Researcher: The target is a cupin type-2 domain-containing protein, possibly just one domain of it, and the binder is a nanobody.

Target sequence: MIFAHTRKYAGKLLIIEKGRRLSLQYHRRKHESLFVLKGKLTLRLGRAARLAGPGEAFGVPPGTVHRFEARHGRVTLVEVSTPELDDVVRLSDDYGRTGE

Starting nanobody: QVQLVESGGGSVQAGGSLRLSCAASGSTSSIKVLGWFRQAPGKEREGVAALIIINGATYYANSVKGRFTVSLDNAKNTVYLQMNSLKPEDTALYYCAALLVRRTRSGTYEGSTYWGQGTQVTVSA

The predicted pose of the binder on its target:
């Protein structure tokens, strides 16, 4: 994986292995655009949950609680974000309710 | 706002090569990712290769790594997919796709995708 930051945008590949998920979080100022290359992403965006498959894209505006999960198999996606570093707020209040 | 036109598809025998082209026109300065997807009959669409314009990072599906190469000619707004050592399993409709990210007038950001019509690649045994 190559992770890179530029003054206006950062771009990276995210690989989520089957059965894994990233933390529940939001960004104070960062906007993210995601583009699914392979697999089916289980996506929480705010209160909504959905699946996103290859070729689908979605945005994560600032302040939007989100979580990415690979319930059905390995997921590969591209993230393009505005270049705010260290602006993530991780919501650890998952209570072990990870079976969502 | 963005049009993507693929070309370069065709029929080739196994072991052969093809180069696909995807010419982008319109508001191309907002393109942040260019990718190649394929779909064979009865199969899910899959990402084959992608180029992150911002930093030049590339992605290749495991099934094509070492055989396919994605590249960009910025002067022509054209992305290429060089396909070598083709196998019958590479037979599919190949699509070019772009992820655009742009700033709105309100100062927020918006992502959108555009797709080409597709170009057929057929690899005979």
């Amino acid at each position: 994986m190559i992770f890179a930051h530029t003054r206006k945008y950062a771009g990276k590949l995210l690989i989520i292995e089957k059965g894994r998920r990233l933390s529940l979080q939001y960004h104070r100022r960062k906007h993210e655009s995601l583009f699914v290359l392979k697999g089916k992403l289980t996506l929480r965006l705010g209160r909504a949950a959905r699946l996103a498959g290859p070729g689908e894209a979605f945005g994560v505006p600032p302040g939007t609680v989100h979580r990415f999960e690979a319930r059905h198999g390995r997921v590969t996606l591209v993230e393009v974000s505005t270049p705010e570093l260290d602006d993530v707020v991780r919501l650890s209040d998952d209570y072990g309710r990870t079976g969502e | 706002q963005v049009q993507l036109v693929e070309s370069g598809g065709g029929s080739v025998q196994a072991g052969g090569s093809l180069r696909l082209s995807c010419a982008a026109s319109g508001s191309t300065s907002s393109i942040k990712v260019l990718g190649w997807f394929r779909q064979a009959p009865g199969k899910e669409r899959e990402g084959v290769a992608a180029l992150i314009i911002i930093n030049g990072a590339t992605y290749y599906a495991n099934s094509v790594k070492g055989r396919f190469t994605v590249s960009l000619d910025n002067a022509k707004n054209t992305v290429y997919l060089q396909m070598n050592s083709l196998k019958p399993e590479d037979t599919a409709l190949y699509y070019c796709a772009a992820l655009l990210v742009r700033r709105t007038r309100s100062g927020t950001y918006e992502g959108s995708t555009y797709w080409g019509q597709g170009t057929q690649v057929t690899v005979s045994a």

Where do they meet?

Modeller: Mostly on the target's strands, where Leu13, Phe35, Leu37, Val78 and Val80 form a hydrophobic surface, with Tyr9 and His31 in nearby loops. All structures and binding effects here are computed, with no experimental measurements behind them. Numbering is sequential along each chain, not by an antibody scheme.

Researcher: The first step edits the nanobody's valine 33 to leucine in CDR1, and isoleucine 52 to asparagine and isoleucine 54 to valine in CDR2. On the target, Val33 touches Phe35 and Val78; Ile52 touches Gly11, Lys12 and Val78; and Ile54 touches Tyr9, Ala10 and Val80.

Modeller: Predicted binding is greatly reduced, and no reliable pose emerges. Putting a polar amide against the target's Val78 may be costly, though the edits cannot be separated.

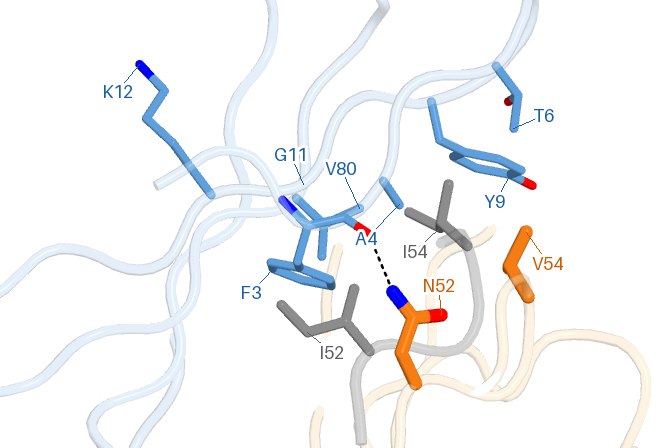
Isoleucine 54 to valine and isoleucine 52 to asparagine near target Tyr9, Gly11 and Lys12, with old side chains gray, new ones orange and target residues blue. The close-ups each come from a single predicted structure, whose polar contacts are dashed; the discussion ignores those that don't recur across predictions.

Researcher: What about tyrosine 59 to glycine in CDR2 and tyrosine 109 to glycine in CDR3? The former lies on target Leu13, Leu37 and Thr76. The latter meets target Tyr9, His31 and Thr82, with a backbone hydrogen bond to His31.

Modeller: The predicted effect is strongly negative, leaving the placement uncertain. Glycine has no side chain, so it probably forfeits the packing both rings supply.

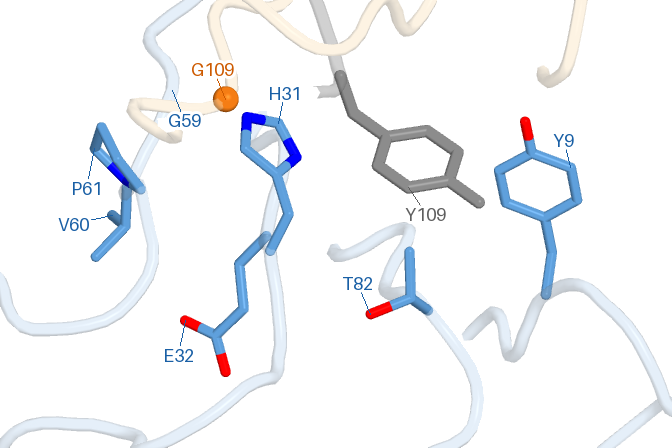
Tyrosine 109 to glycine, overlaid on the earlier pose, near target Tyr9, His31 and Thr82.

Researcher: Next come alanine 50 to valine, isoleucine 54 to serine and tyrosine 59 to tryptophan, all in CDR2. Ala50 rests on target Leu37, which Tyr59 also covers, while Ile54 sits by target Tyr9.

Modeller: Predicted binding is improved, making this the best design so far. Val50 keeps target Leu37, Trp59 keeps Leu13, Leu37 and Thr76, and Ser54 only grazes Tyr9, Ala10 and Gly11. The nanobody's Glu46 loses its salt bridge to target Lys38. The broader ring may cover the hydrophobic patch better, but no edit earns individual credit.

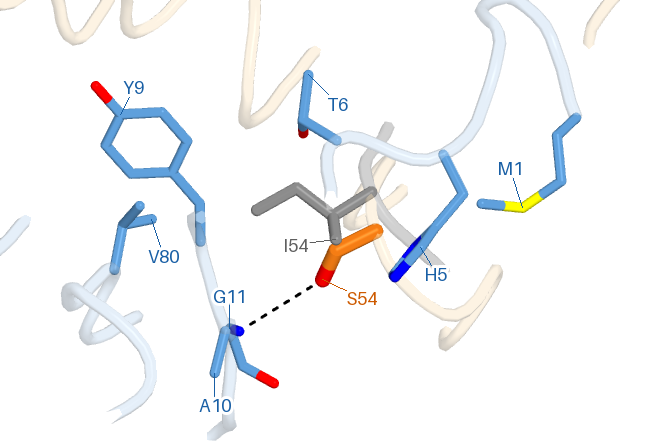
Isoleucine 54 to serine beside target Tyr9, Ala10 and Gly11.

Researcher: With those carried forward, how about isoleucine 52 to tyrosine and, in CDR3, arginine 102 to leucine? Ile52 sits against target Gly11, Lys12 and Val78; Arg102 just brushes target Tyr9.

Modeller: This is much less likely to bind, by the model, and has no dependable pose. Tyrosine may be too bulky so near the target's strand.

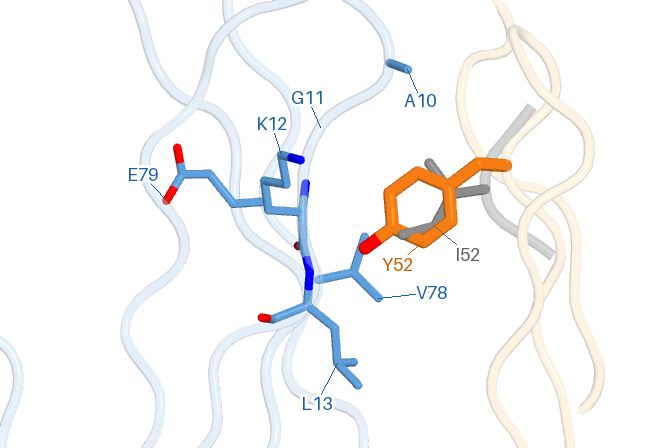
Isoleucine 52 to tyrosine near target Gly11, Lys12 and Val78.

Researcher: And valine 50 to alanine, isoleucine 52 to asparagine and tryptophan 59 to tyrosine? The old residues span target Leu37, Val78 and Leu13.

Modeller: Predicted binding is sharply reduced, with no settled complex. Two edits restore starting residues that support a pose, so suspicion falls on Asn52.

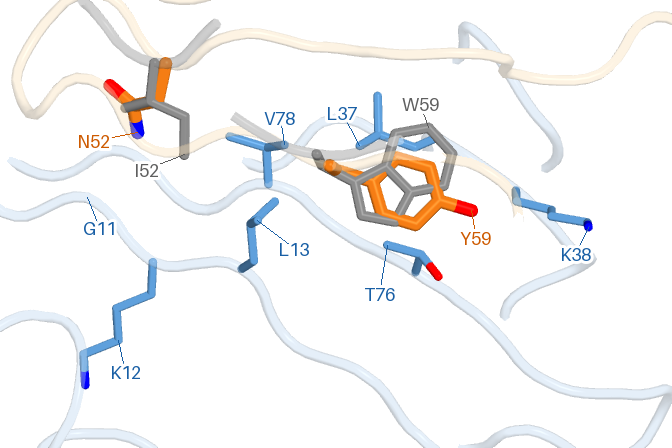
Tryptophan 59 to tyrosine and isoleucine 52 to asparagine near target Leu13, Leu37 and Val78.

Researcher: Consider valine 33 to leucine with serine 54 to lysine. Val33 contacts target Phe35 and Val78, and Ser54 skims target Tyr9.

Modeller: The pair is predicted to weaken binding greatly, and the model cannot place the nanobody reliably. Leucine might crowd its site, or lysine's charge might be unwelcome near target Lys8.

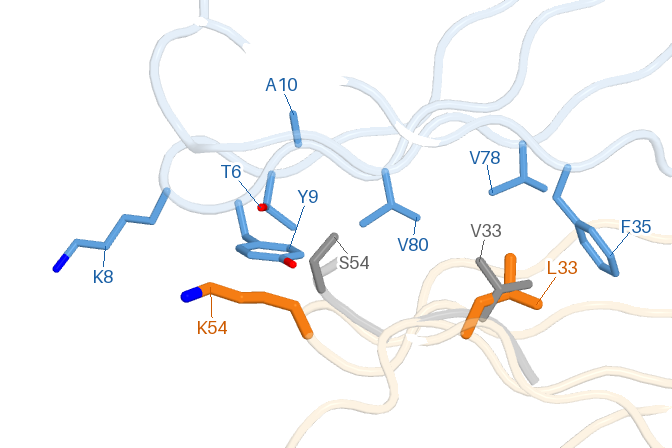
Serine 54 to lysine and valine 33 to leucine near target Lys8, Tyr9 and Phe35.

Researcher: What of lysine 32 to valine in CDR1, isoleucine 52 to valine, and leucine 99 to valine in CDR3? On the target, Lys32 lies against Tyr9 and Val80, Ile52 against Val78, and Leu99 against Phe35 and Val80.

Modeller: The predicted effect is strongly negative, without a trustworthy pose. Each side chain shortens, so they may no longer reach the hydrophobic surface.

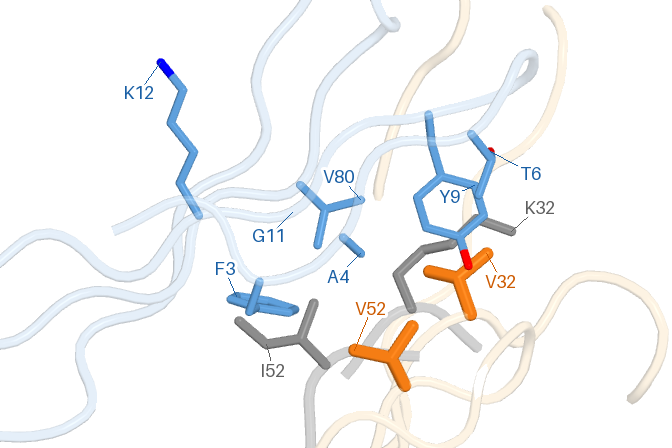
Isoleucine 52 to valine and lysine 32 to valine near target Tyr9, Gly11 and Val80.

Researcher: Another step takes serine 54 to histidine and, in CDR3, valine 101 to tyrosine and threonine 113 to tryptophan. Ser54 borders target Tyr9, Val101 touches Tyr9 and Val80, and Thr113 touches Phe35.

Modeller: Predicted binding is heavily reduced, and the arrangement is unresolved. These added rings may need more room than the interface offers.

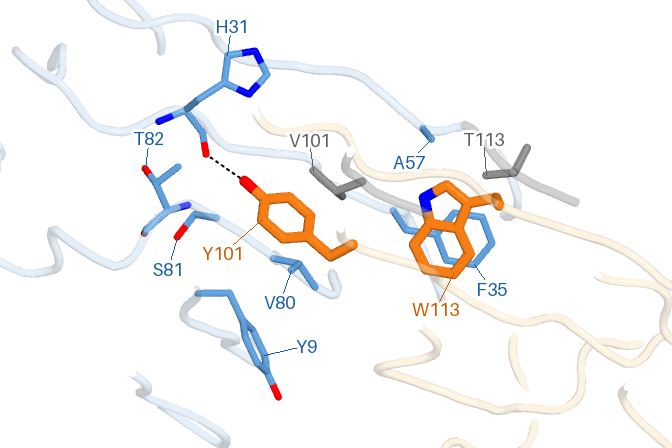
Valine 101 to tyrosine and threonine 113 to tryptophan near target Tyr9, Phe35 and Val80.

Researcher: How do asparagine 55 to leucine in CDR2 and leucine 99 to isoleucine fare? Asn55 hydrogen-bonds to the backbone of target Gly11, and Leu99 contacts target Phe35 and Val80.

Modeller: They are predicted to weaken binding. The pose shifts: Leu55 meets target Phe3, Tyr9 and Val80, while Ile99 meets Phe35 and Ala57. The Glu46 salt bridge returns, but the nanobody's Lys32 leaves target Tyr9 and Val80, and its Phe37 leaves Phe35. Leucine's side chain cannot hydrogen-bond, so an anchor may be gone.

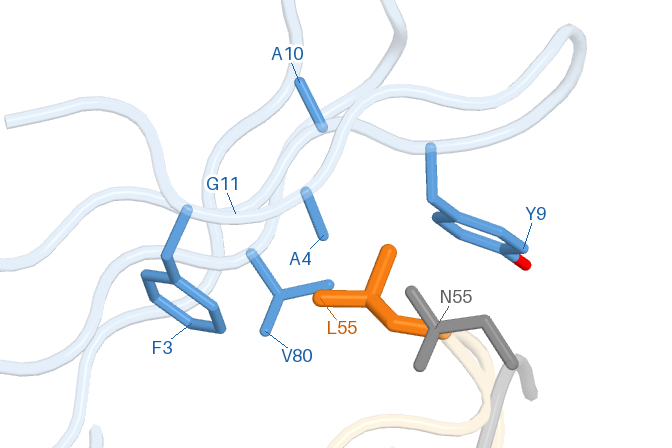
Asparagine 55 to leucine, with the old binder overlaid on the new pose, near target Phe3, Tyr9 and Gly11.

Researcher: Suppose we combine isoleucine 52 to tyrosine with arginine 102 to tyrosine, at the contact with target Val78 and the fringe of target Tyr9, respectively?

Modeller: By the model, that is far less likely to bind, with no convincing pose. Tyr52 fares badly with either replacement at 102, which fits crowding at 52 without proving it.

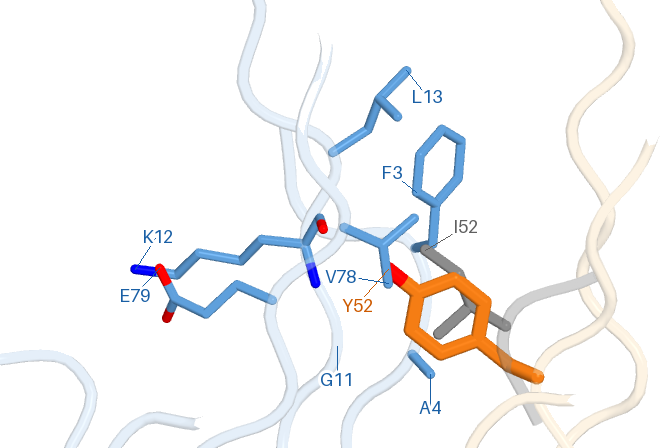
Isoleucine 52 to tyrosine beside target Gly11, Lys12 and Leu13.

Researcher: Now take valine 50 to tyrosine, isoleucine 53 to leucine in CDR2, and alanine 97 to valine in CDR3. Val50 presses on target Leu37; Ile53 and Ala97 only graze target Ile2 and Phe35, respectively.

Modeller: The predicted effect is severely negative, and no pose is credible. Position 50 accommodates alanine or valine, so a ring may overfill it.

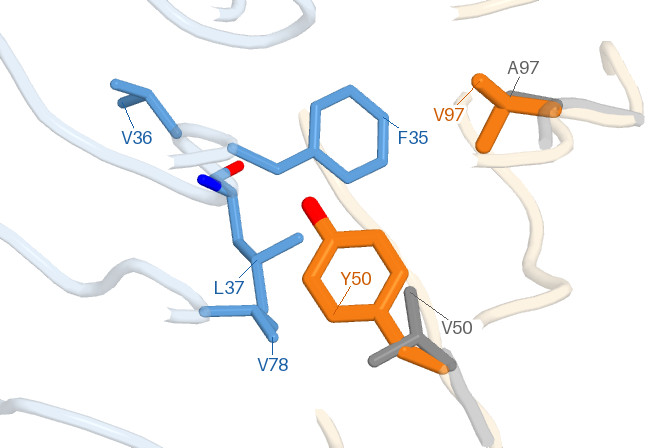
Valine 50 to tyrosine and alanine 97 to valine, overlaid on the earlier pose, near target Phe35 and Leu37.

Researcher: What happens with lysine 32 to threonine and tyrosine 109 to leucine? Both old residues touch target Tyr9, with Lys32 also on Val80 and Tyr109 on His31 and Thr82.

Modeller: Predicted binding is reduced. Thr32 hardly reaches target Val80, while Leu109 contacts Tyr9, His31, Glu32 and Ser81. The backbone hydrogen bond to His31 now comes from the nanobody's Gly107, and its Val101 loses target Tyr9. Thinner packing around that ring may be the cost.

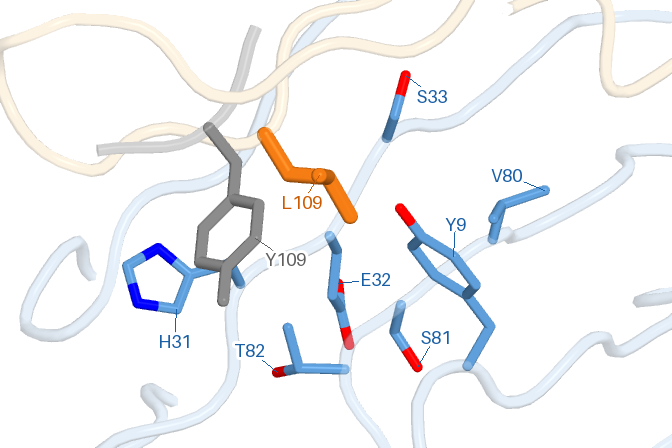
Tyrosine 109 to leucine near target Tyr9, His31, Glu32 and Ser81.

Researcher: Within CDR1, how about serine 29 to lysine and valine 33 to threonine? Ser29 brushes target Phe3, and Val33 contacts target Phe35 and Val78.

Modeller: Predicted binding is essentially unchanged, and the edits are not kept. Lys29 makes no lasting contact, while Thr33 holds target Val78 but loses Phe35. Threonine resembles valine in size and branching, which may explain the tolerance.

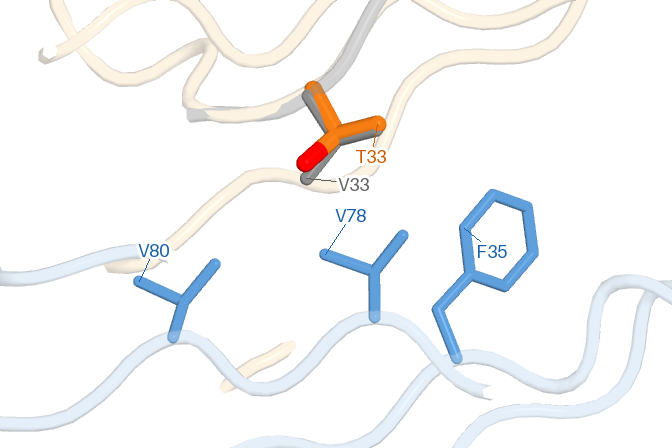
Valine 33 to threonine near target Phe35, Val78 and Val80.

Researcher: And glycine 56 to asparagine in CDR2, with leucine 99 to valine? Gly56 has no regular target contact, whereas Leu99 reaches target Phe35 and Val80.

Modeller: These are predicted to weaken binding greatly, leaving no reliable placement. Valine may fall short, or the loop may need glycine's flexibility.

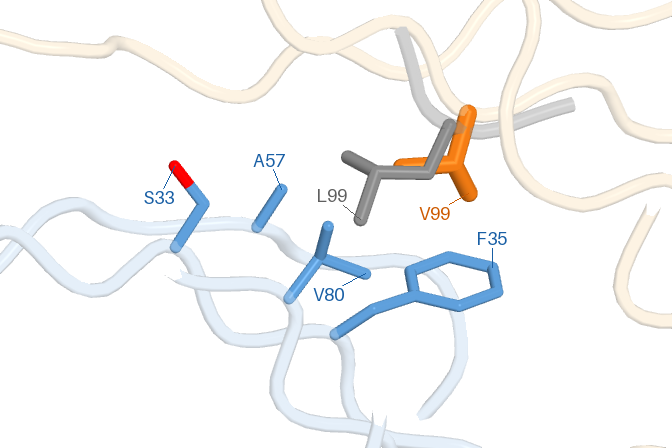
Leucine 99 to valine near target Phe35 and Val80.

Researcher: Consider valine 33 to methionine and valine 101 to phenylalanine. The first valine touches target Phe35 and Val78, the second Tyr9 and Val80.

Modeller: The predicted effect is strongly negative, with the pose undetermined. Both side chains grow, possibly overfilling snug spaces.

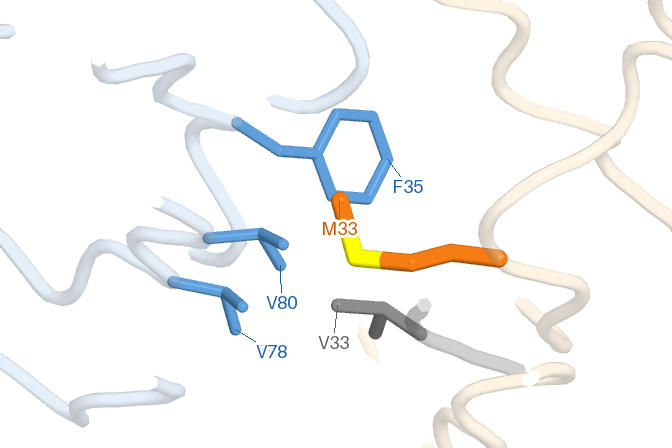
Valine 33 to methionine near target Phe35, Val78 and Val80.

Researcher: What about isoleucine 53 to valine and tryptophan 59 to tyrosine? Ile53 skims target Ile2, and Trp59 covers target Leu13, Leu37 and Thr76.

Modeller: Predicted binding is greatly reduced. Val53 makes no consistent contact, and Tyr59 keeps tryptophan's partners. The pose shifts, restoring the Glu46 salt bridge but separating the nanobody's Ile52 from target Lys12 and its Tyr109 from target Tyr9. The smaller ring may contribute, but the starting design has it too, and the contacts don't explain so large a drop.

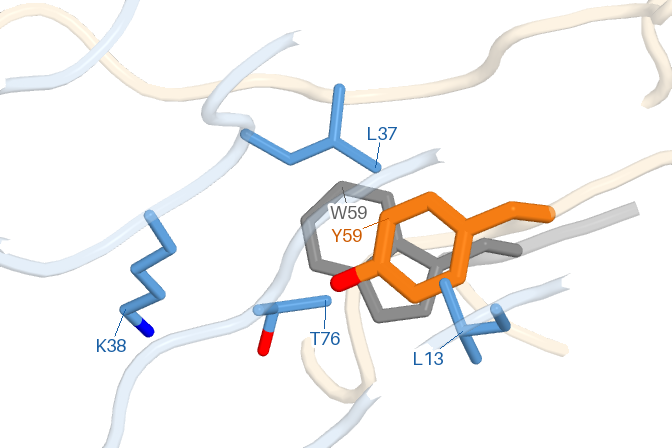
Tryptophan 59 to tyrosine near target Leu13, Leu37 and Thr76.

Researcher: How about isoleucine 52 to asparagine with glycine 56 to aspartate? Ile52 lies on target Gly11, Lys12 and Val78, while Gly56 has no stable partner.

Modeller: This is much less likely to bind, by the model. Asn52 only grazes those residues, along with target Glu79 and Val80, and Asp56 finds no partner either. That suggests lost hydrophobic packing, though replacing glycine may also matter.

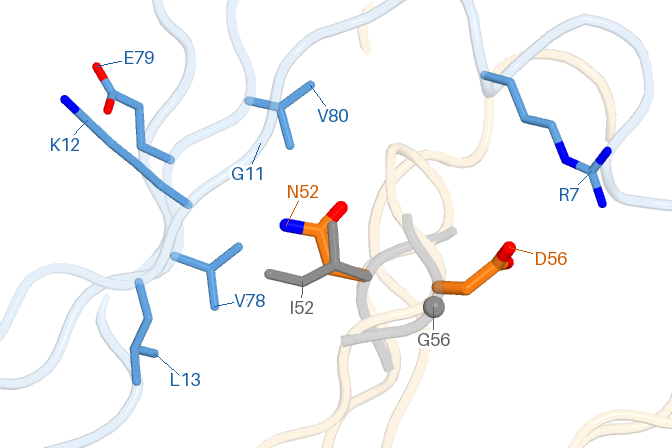
Isoleucine 52 to asparagine and glycine 56 to aspartate near target Gly11, Lys12 and Val78.

Researcher: Then lysine 32 to serine and valine 101 to isoleucine, where both old residues contact target Tyr9 and Val80?

Modeller: The predicted effect is sharply negative, and no pose is dependable. Serine lacks lysine's long hydrocarbon stem, which probably does the packing, and isoleucine may add crowding.

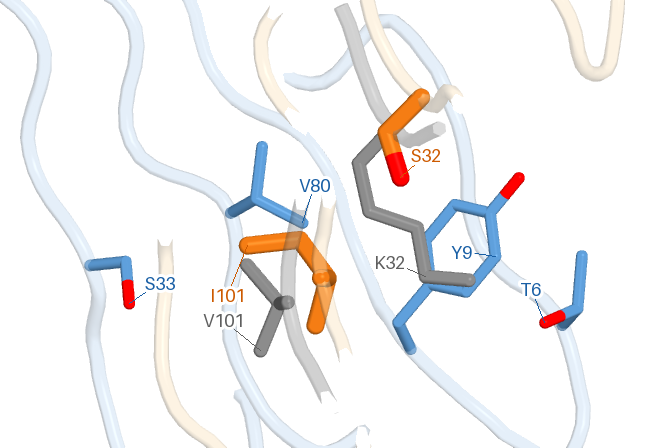
Valine 101 to isoleucine and lysine 32 to serine near target Tyr9 and Val80.

Researcher: What of valine 50 to alanine with glycine 111 to proline in CDR3? Val50 rests on target Leu37, and Gly111 lightly touches target Ser33.

Modeller: The pair is predicted to strengthen binding and becomes the best design so far. Ala50 retains target Leu37, while Pro111 nestles against target Ser33, Ala57, Phe58 and Gly59. The Glu46 salt bridge returns, and the nanobody's Thr113 hydrogen-bonds to the backbone of target Gly55, though its Arg45 loses a hydrogen bond to the backbone of target Pro54. Proline plausibly adds packing and stiffens the loop, but its effect is not isolated.

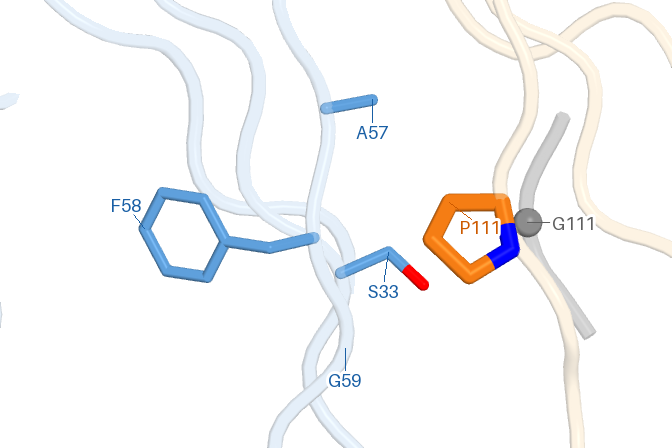
Glycine 111 to proline against target Ser33, Ala57, Phe58 and Gly59.

Researcher: Which design is best overall?

Modeller: That one, which differs from the start by Ser54, Trp59 and Pro111. Its predicted binding is greatly improved over the start, with moderate confidence in the interface.

Final nanobody: QVQLVESGGGSVQAGGSLRLSCAASGSTSSIKVLGWFRQAPGKEREGVAALIISNGATWYANSVKGRFTVSLDNAKNTVYLQMNSLKPEDTALYYCAALLVRRTRSGTYEPSTYWGQGTQVTVSA

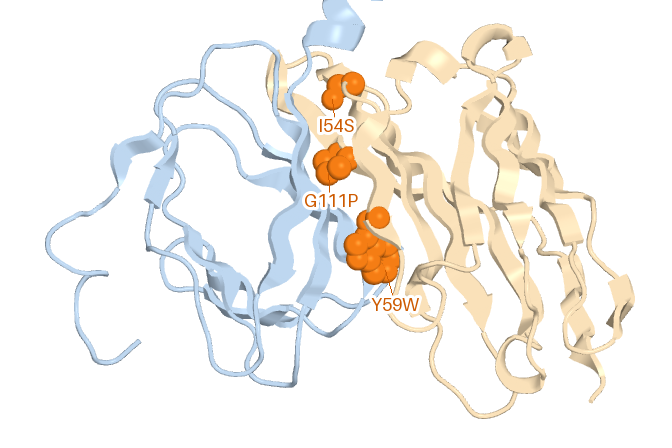
The final complex, with the target pale blue, the binder pale orange and side chains that differ from the start as orange spheres.

Researcher: So what does this target want from a binder?

Modeller: The predictions favor closely fitted hydrophobic cover. On the nanobody, that means Ile52 against target Val78, a valine-sized residue at 33, Leu99 on target Phe35, and small Ala50 with broad Trp59 over target Leu37. They also favor long Lys32 by target Tyr9, aromatic Tyr109 by target His31, and Pro111 by target Phe58.

Polar contacts complete the modelled fit: the nanobody's Ser54 and Asn55 hydrogen-bond to the backbone of target Tyr9 and Gly11. In its framework, Gly47 pairs with the backbone of target Leu37, while Phe37 and Trp115 add packing. Its Glu46 salt bridge appears in better and worse designs alike, so it is a poor guide.

The predictions argue against replacing the nanobody's Ile52 or Gly56, shortening Lys32 or Leu99, enlarging Val33 or Val101, or putting a ring at 50. Since every step combines edits, these position-by-position preferences remain inferences.